Mutations in a nanobody modelled against a mycobacterial DUF732 protein

The target is a DUF732 domain-containing protein from Mycobacterium, and the sequence used may represent only one domain. Its site is a helical surface that mixes small, nonpolar and polar side chains. All structures and outcomes here are computed predictions, and none has been tested by experiment.

Target sequence: MSYVSQPDAVHWGASACDELRNGADVPAVVSTLKNNGGFTTRDAGAIIGAATSELCPDQHQTAMQWAYGQTAS

Starting nanobody sequence: QVQLVESGGGSVQAGGSLRLSCAASGVTSSIDVMGWFRQAPGKQREFVAAIEVGSGNTYYADSVKGRFTITRDNAKNTMYLQMDSLKPEDTAVYYCNAVLDVFNLGGDNYWGQGTQVTVSS

Modelled complex:
């Protein structure tokens, strides 16, 4: 589990929402969270899931479809 | 653990319809998303449709939008895929899938055994 406090997760969730609303694809947002935020892949996914549920529900379908599509791999 | 069993596959003529079922059993209360994937001979498995258990939101691959409808009966823990206006290109083995947390990338998911759908011209 990532060693990140809750205020950091709220900040990075808002950042993820901004990127998605500006047209970034979900893999790019994951990379930003890992490279700039220091999150693991698992925690980046959790941040995106929470953010698209609570902060930017207009992006939830995009995030969900991408995340579920990874299951085929 | 979750067990998934598909049924309803078969052969139909182009333009026909089929309804697939996927019955889930085991620890089903924690399922986040259920869906359908398909694999045609010589191709990679591809996403077809999904439904979020909590919200009821549905998602479709572009190739099936307007022709396929996914639904779920919460009381029976059973998911359905209504497939209308079938084309030869829809011929594939269809797999039911369930994930416990779709945003837990790399986490647990469960597959059924597959059911064959064959669409003849």
């Amino acid at each position: 589990m990532s060693y990140v406090s809750q205020p950091d997760a709220v900040h990075w969730g808002a950042s993820a929402c901004d990127e998605l609303r500006n047209g970034a694809d979900v893999p790019a947002v994951v990379s930003t969270l890992k490279n700039n935020g220091g999150f693991t892949t698992r925690d980046a996914g959790a941040i995106i899931g929470a953010a698209t549920s609570e902060l930017c529900p207009d992006q939830h379908q995009t995030a969900m479809q991408w995340a579920y599509g990874q299951t085929a791999s | 653990q979750v067990q998934l069993v598909e049924s309803g596959g078969g052969s139909v003529q182009a333009g026909g319809s089929l309804r697939l079922s996927c019955a889930a059993s085991g620890v089903t209360s924690s399922i986040d998303v259920m869906g359908w994937f398909r694999q045609a001979p010589g191709k990679q498995r591809e996403f077809v449709a999904a439904i979020e258990v909590g919200s009821g939101n549905t998602y479709y691959a572009d190739s099936v939008k307007g022709r396929f409808t996914i639904t779920r009966d919460n009381a029976k823990n059973t998911m359905y895929l209504q497939m209308d206006s079938l084309k030869p290109e829809d011929t594939a083995v269809y797999y039911c899938n369930a994930v416990l947390d779709v945003f837990n990338l790399g986490g647990d998911n469960y597959w059924g055994q597959g059911t064959q759908v064959t669409v003849s011209s």

Residues are numbered sequentially along each chain, without an antibody numbering scheme, and mutations always refer to the nanobody. At the start, CDR3 lies across the target's helices between T41 and T71, CDR2 meets target H60, Q61 and M64, and residues from all three loops and the framework surround target Y68. Each mutant is made from, and compared with, the best design so far.

The first mutant combines Y59N, D101Y and F103W, and leaves predicted binding about the same. In CDR2, N59 keeps the tyrosine's contacts with target Q61 and M64 and adds Q65. In CDR3, Y101 only grazes target A46, while the larger ring of W103 gains target G45 but loses H60. The starting design is kept.

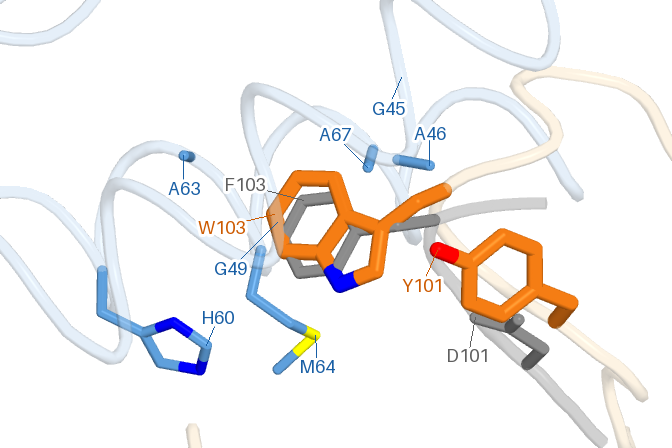
F103W and D101Y beside target G45, A46, G49, H60, M64 and A67, with old side chains gray, new ones orange and target residues blue. Each close-up shows one of several predicted models, with close polar atoms joined by dashes; the text follows the consensus of the predictions, so the two can differ.

V33I, S55G and N104G together are predicted to weaken binding. I33 in CDR1 touches target M64 and Y68 as valine did, and position 55 stays off the interface. G104 loses most of its contact with target R42, which forms a salt bridge with nanobody D101. Nanobody N97 also loses its backbone hydrogen bond to target Y68, perhaps because the bulkier isoleucine or a looser CDR3 shifts the fit.

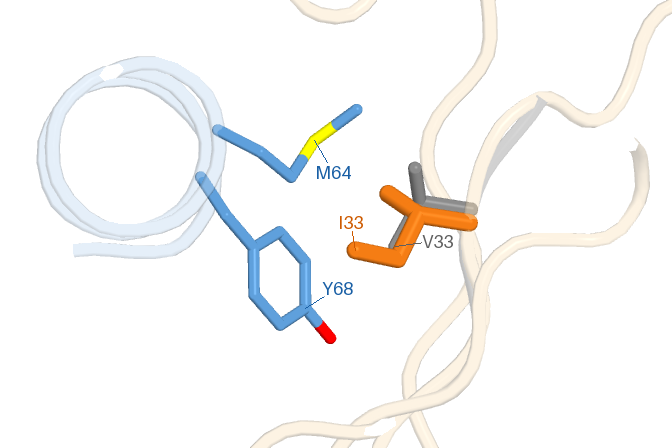
V33I beside target M64 and Y68.

The pair V33A and N104S is predicted to strengthen binding. A33 gives up target M64 but keeps Y68, and S104 only brushes target R42 and T71. The gains lie elsewhere in CDR3: V99 reaches target A72, F103 reaches G45, and L105 makes a backbone hydrogen bond to T71. The smaller side chains may let the loop settle closer. Both mutations are carried forward.

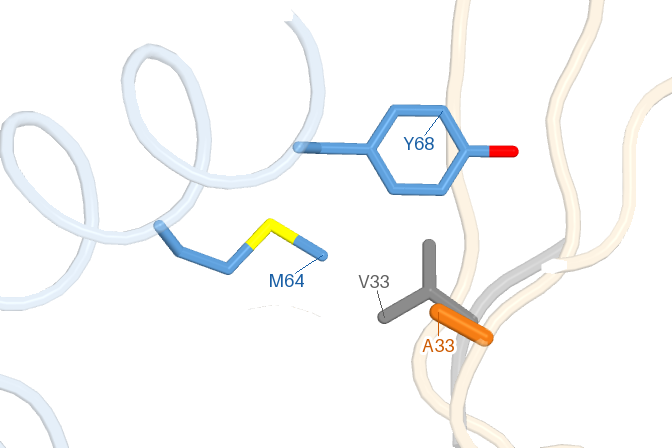
V33A beside target M64 and Y68.

With Y59V, L105S and N109L, binding is predicted to weaken sharply, and the complex can no longer be modelled reliably. L105 had rested against target V30, T41, G45, W66 and A67, a largely nonpolar patch that serine would cover poorly. The other two mutations remove side chains that hydrogen-bond to target H60 and the backbone of T71.

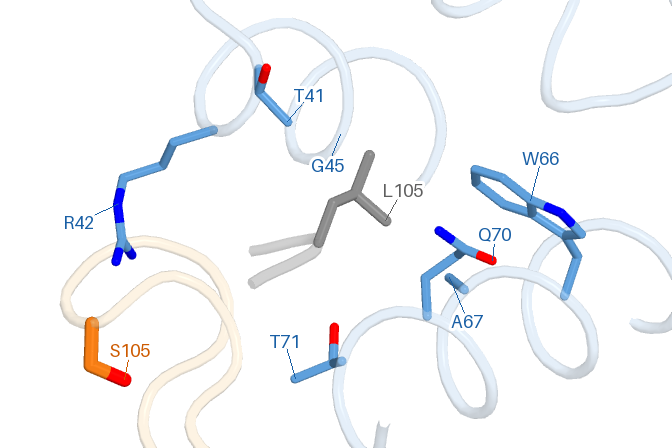
L105S laid onto the earlier design's pose, near target T41, G45, W66 and A67.

A mutant carrying N97Y and L105Q is predicted to bind much more weakly, with no dependable placement on the target. N97, at the base of CDR3, had hydrogen-bonded to target Y68, and a bulky ring may not fit there. Glutamine also brings a polar amide to the patch that suited leucine.

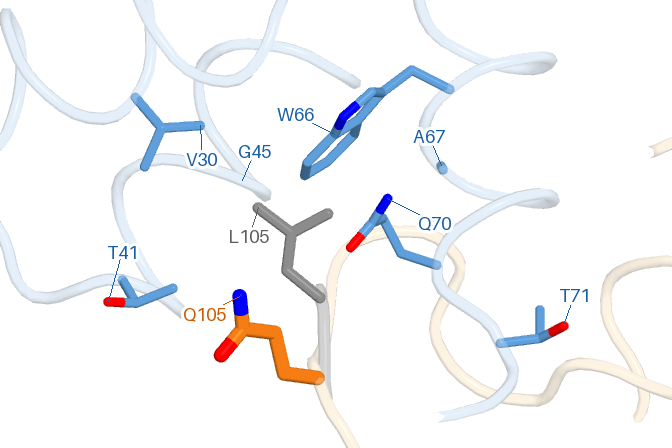
L105Q near target V30, T41, G45, W66 and A67.

N97Q with G107N is predicted to weaken binding greatly and leaves the binding geometry uncertain. Glutamine keeps the amide of N97 but adds a carbon, which could misalign its bonding to target Y68. G107 only skimmed target R42 and T71, though its flexibility may matter to the loop.

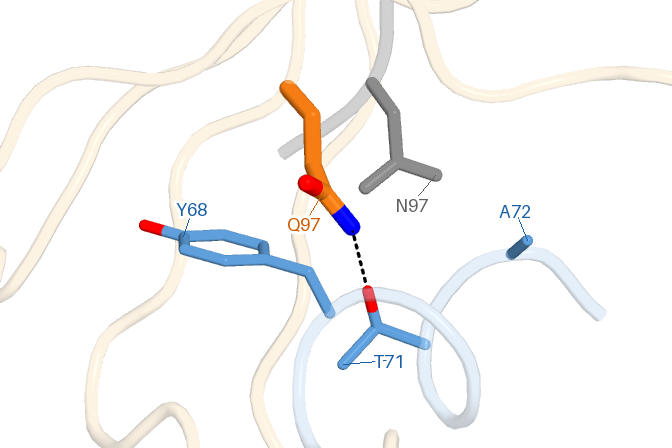
N97Q near target Y68, T71 and A72.

When A50L is combined with F103W, binding is predicted to strengthen. L50 in CDR2 touches target M64 as well as Y68, while nanobody A33 loses its contact with Y68. W103 trades target H60 for I48 and spreads over G45, G49, A63, M64 and A67, where mostly small residues leave room for a broad ring. Nanobody Y60 gains a backbone hydrogen bond to target Q65. Added nonpolar contact is a plausible cause, though neither mutation is tested alone. This becomes the best design so far.

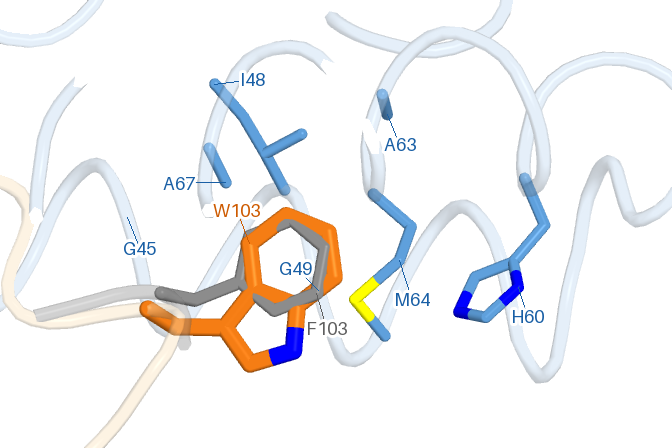
F103W beside target G45, I48, G49, H60, A63, M64 and A67.

L50S, D101P and S104T are predicted to weaken binding severely, and no trustworthy complex emerges. Serine withdraws the leucine's nonpolar surface from target M64 and Y68. Proline removes the salt bridge from D101 to target R42 and restricts the CDR3 backbone, while threonine adds a branch at a position that had made only faint contact.

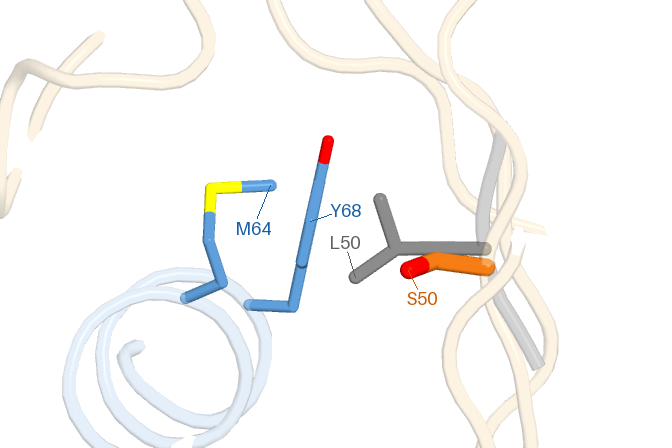
L50S near target M64 and Y68.

For Y59I, V102I and S104A, predicted binding is essentially unchanged. I59 exchanges target H60 for Q65, I102 adds target A67 while keeping its backbone hydrogen bond to T71, and A104 stays as peripheral as serine. These gains may be offset by nanobody L50 losing target M64 and nanobody Y60 losing its bond to target Q65. The mutations are not retained.

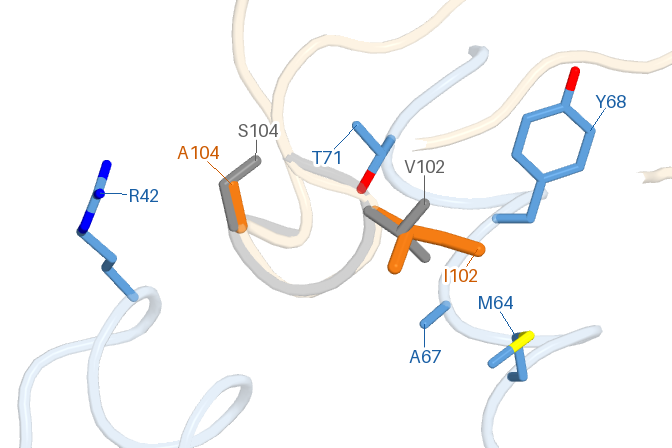
V102I and S104A near target R42, M64, A67, Y68 and T71.

The combination E52R, G54I and D101Y is predicted to strengthen binding. In CDR2, R52 lies against target M64 as glutamate did, and I54 makes no lasting contact. Y101 replaces the salt bridge by resting against target R42 and A46, a reasonable exchange because aromatic rings pair well with arginine. The backbone hydrogen bond of nanobody Y60 moves from target Q65 to Q61. D101Y was also in the neutral first mutant, so its benefit may depend on its neighbors. All three mutations are carried forward.

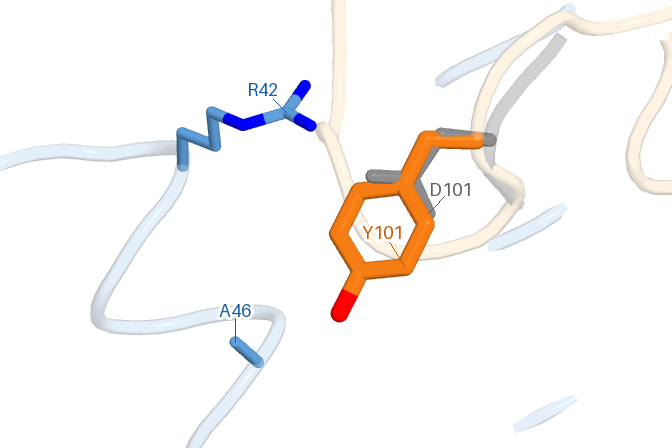
D101Y beside target R42 and A46.

G35R, R52K and Y101G are predicted to weaken binding markedly, leaving the nanobody without a well-defined position. G35 in CDR1 had made a backbone hydrogen bond to target Y68, an approach that arginine would probably obstruct. Glycine at 101 removes the ring from target R42 and A46, whereas lysine at 52 is a conservative change.

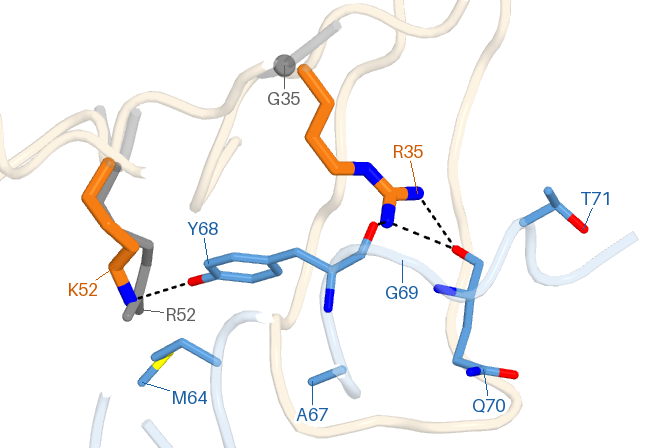
G35R and R52K near target M64, A67, Y68 and T71.

With G35D and S104R, a large loss of binding is predicted, and the modelled complex is unreliable. Even a short charged side chain at 35 may crowd target Y68. Arginine at 104 would also bring bulk and like charge close to target R42.

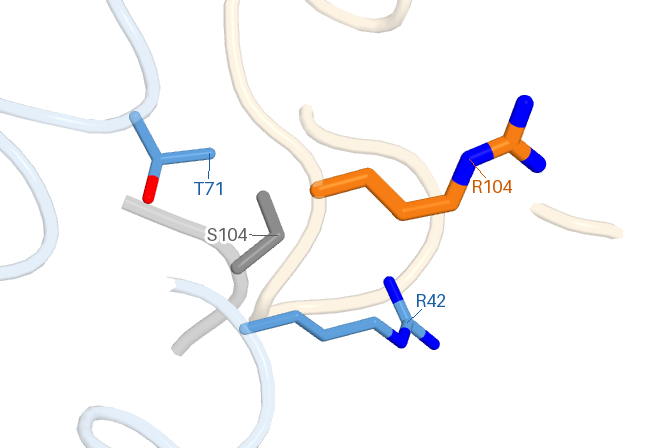
S104R laid onto the earlier design's pose, near target R42 and T71.

The mutant with Y59T and N97M is predicted to bind far more weakly and has no convincing docked arrangement. Threonine is probably too short to keep the tyrosine's hydrogen bond to target H60, but other residues at 59 have been tolerated. Suspicion therefore falls more on methionine, which lacks the amide that N97 offers target Y68.

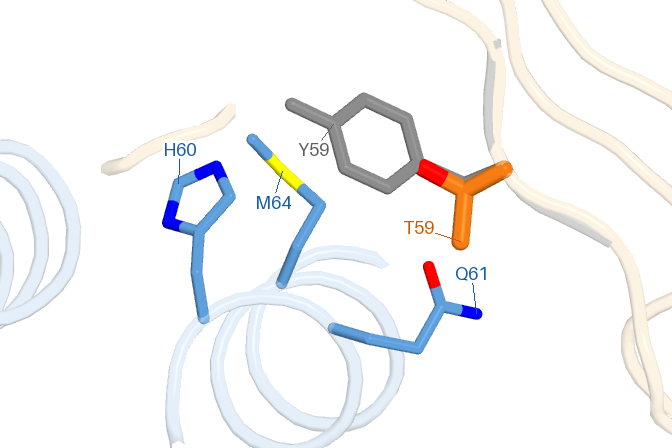
Y59T laid onto the earlier design's pose, near target H60, Q61 and M64.

N97R and S104T are together predicted to weaken binding substantially. R97 still hydrogen-bonds to target Y68 and reaches the backbone of Q70, and T104 presses on target R42. However, nanobody V99 loses target T71 and A72, and Y101 loses R42. The larger residues appear to displace their neighbors, so extra hydrogen bonds need not mean a better fit.

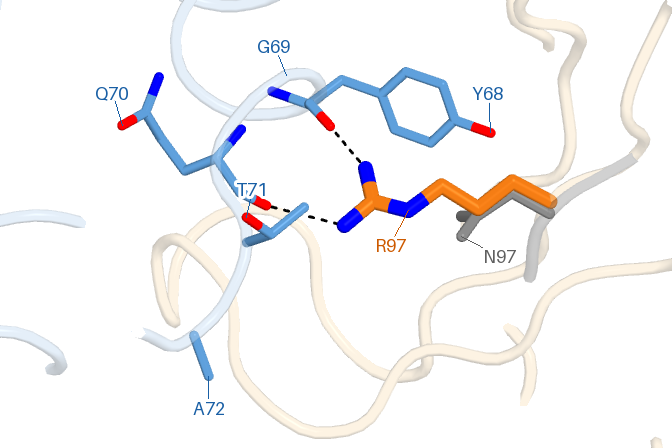
N97R beside target Y68, G69, Q70, T71 and A72.

Combining Y59L, Y101D and S104L is predicted to weaken binding considerably. L59 loses target H60 and gains Q65, and D101 merely grazes target T71 without restoring its salt bridge. L104 takes up contact with target R42 and bonds through its backbone to T71, but nanobody W103 loses target G45, L105 loses V30, and Y60 loses its bond to Q61. Bulk at 104 may be unseating the loop.

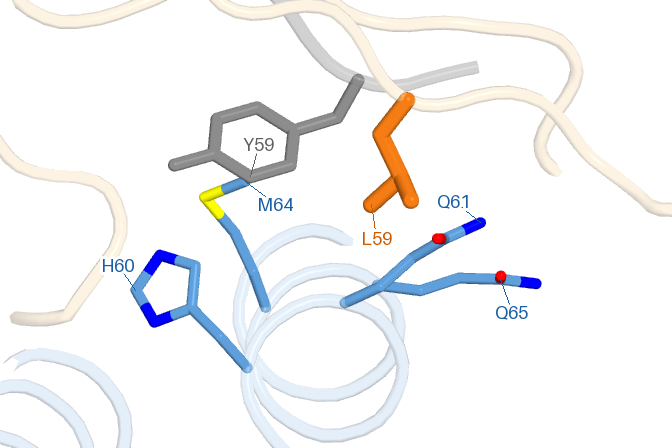
Y59L beside target H60, Q61, M64 and Q65.

For V99T with W103F, predicted binding is much weaker and the orientation is unresolved. Threonine puts a hydroxyl where valine met target Y68, T71 and A72, and phenylalanine covers less surface than tryptophan. Earlier designs docked well with F103, which points toward V99T without isolating it.

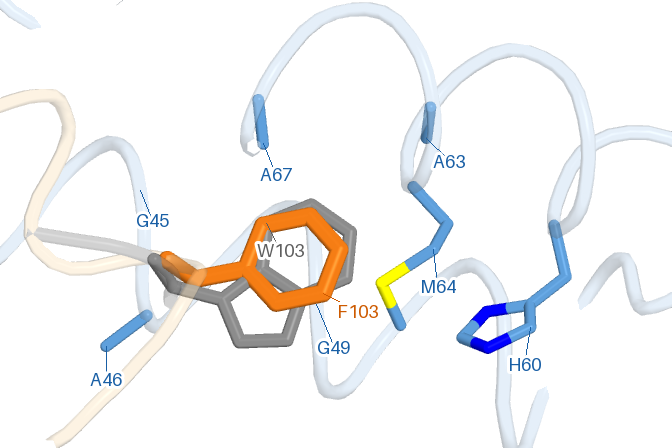
W103F near target G45, G49, H60, A63, M64 and A67.

Y59E, V99I and Y101S are predicted to weaken binding heavily, with no credible model of the complex. Both tyrosine rings are lost, one from target H60, Q61 and M64 and the other from R42 and A46. Isoleucine may also overfill the space beside target Y68.

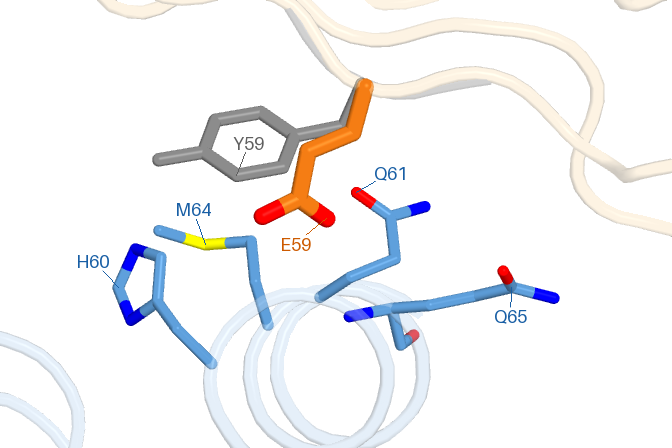
Y59E laid onto the earlier design's pose, near target H60, Q61, M64 and Q65.

A mutant with Y101E, L105A and G106Y is predicted to bind far less strongly. E101 forms a salt bridge with target R42, and Y106 only brushes T71. A105 keeps target W66 and the backbone hydrogen bond to T71, but loses V30, T41, G45, A67 and Q70. The salt bridge apparently cannot make up for so much lost packing.

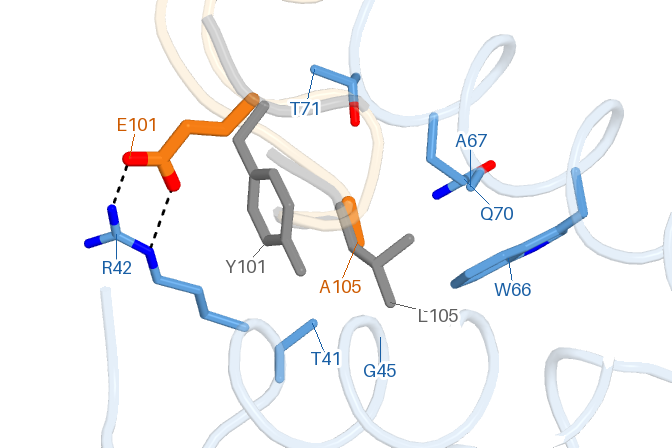
L105A and Y101E near target T41, R42, G45, W66, A67 and T71.

With V99N, S104T and G106D, binding is predicted to weaken drastically, and the nanobody cannot be placed with confidence. Asparagine makes the contact with target Y68, T71 and A72 more polar. S104 and G106 had hardly engaged the target, so their replacements may act through loop shape.

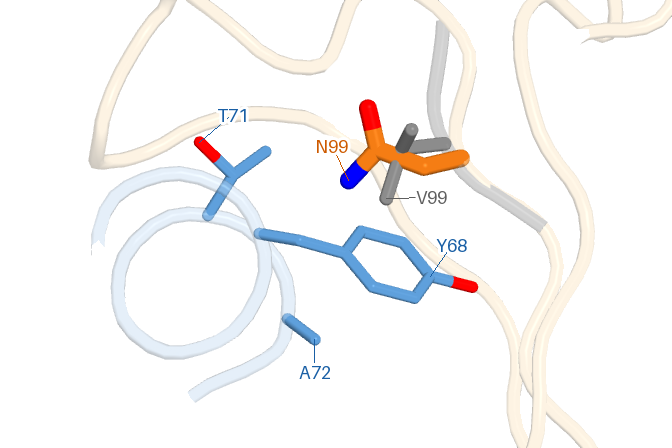
V99N near target Y68, T71 and A72.

The best design overall carries V33A, A50L, E52R, G54I, D101Y, F103W and N104S. Its interface is modelled with confidence, and it is predicted to bind far more strongly than the starting nanobody.

Final nanobody sequence: QVQLVESGGGSVQAGGSLRLSCAASGVTSSIDAMGWFRQAPGKQREFVALIRVISGNTYYADSVKGRFTITRDNAKNTMYLQMDSLKPEDTAVYYCNAVLYVWSLGGDNYWGQGTQVTVSS

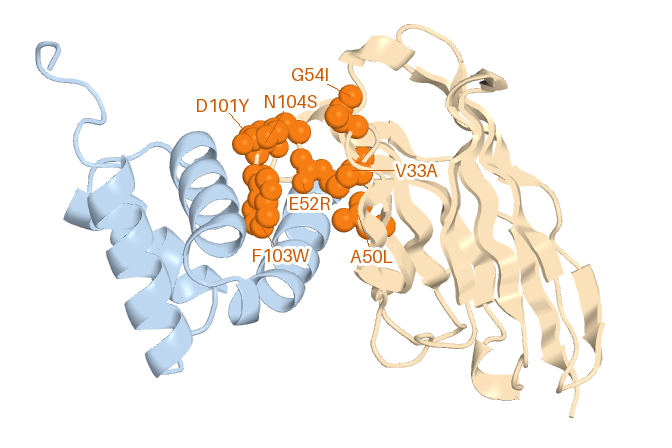
The final complex, with the target pale blue, the nanobody pale orange and side chains that differ from the start as orange spheres.

The predictions favor a binder that closely encloses target Y68, using glycine at 35 and asparagine at 97 for hydrogen bonds and F37, F47, L50 and V99 for nonpolar contact. In CDR3, they favor a broad aromatic at 103 over target G45, G49 and A67, leucine at 105 against target V30 and W66, and tyrosine at 101 beside target R42. Nanobody V102, L105, N109 and W111 add hydrogen bonds to target T71 and A72. Serine or alanine suits position 104, while 59 tolerates some variety and 102 accepts isoleucine.

The predictions disfavor replacing G35, N97 or V99, putting small or polar residues at 105, enlarging 104, and trading nonpolar coverage for a salt bridge. Because every mutant combines several mutations, these preferences are inferred from patterns across mutants.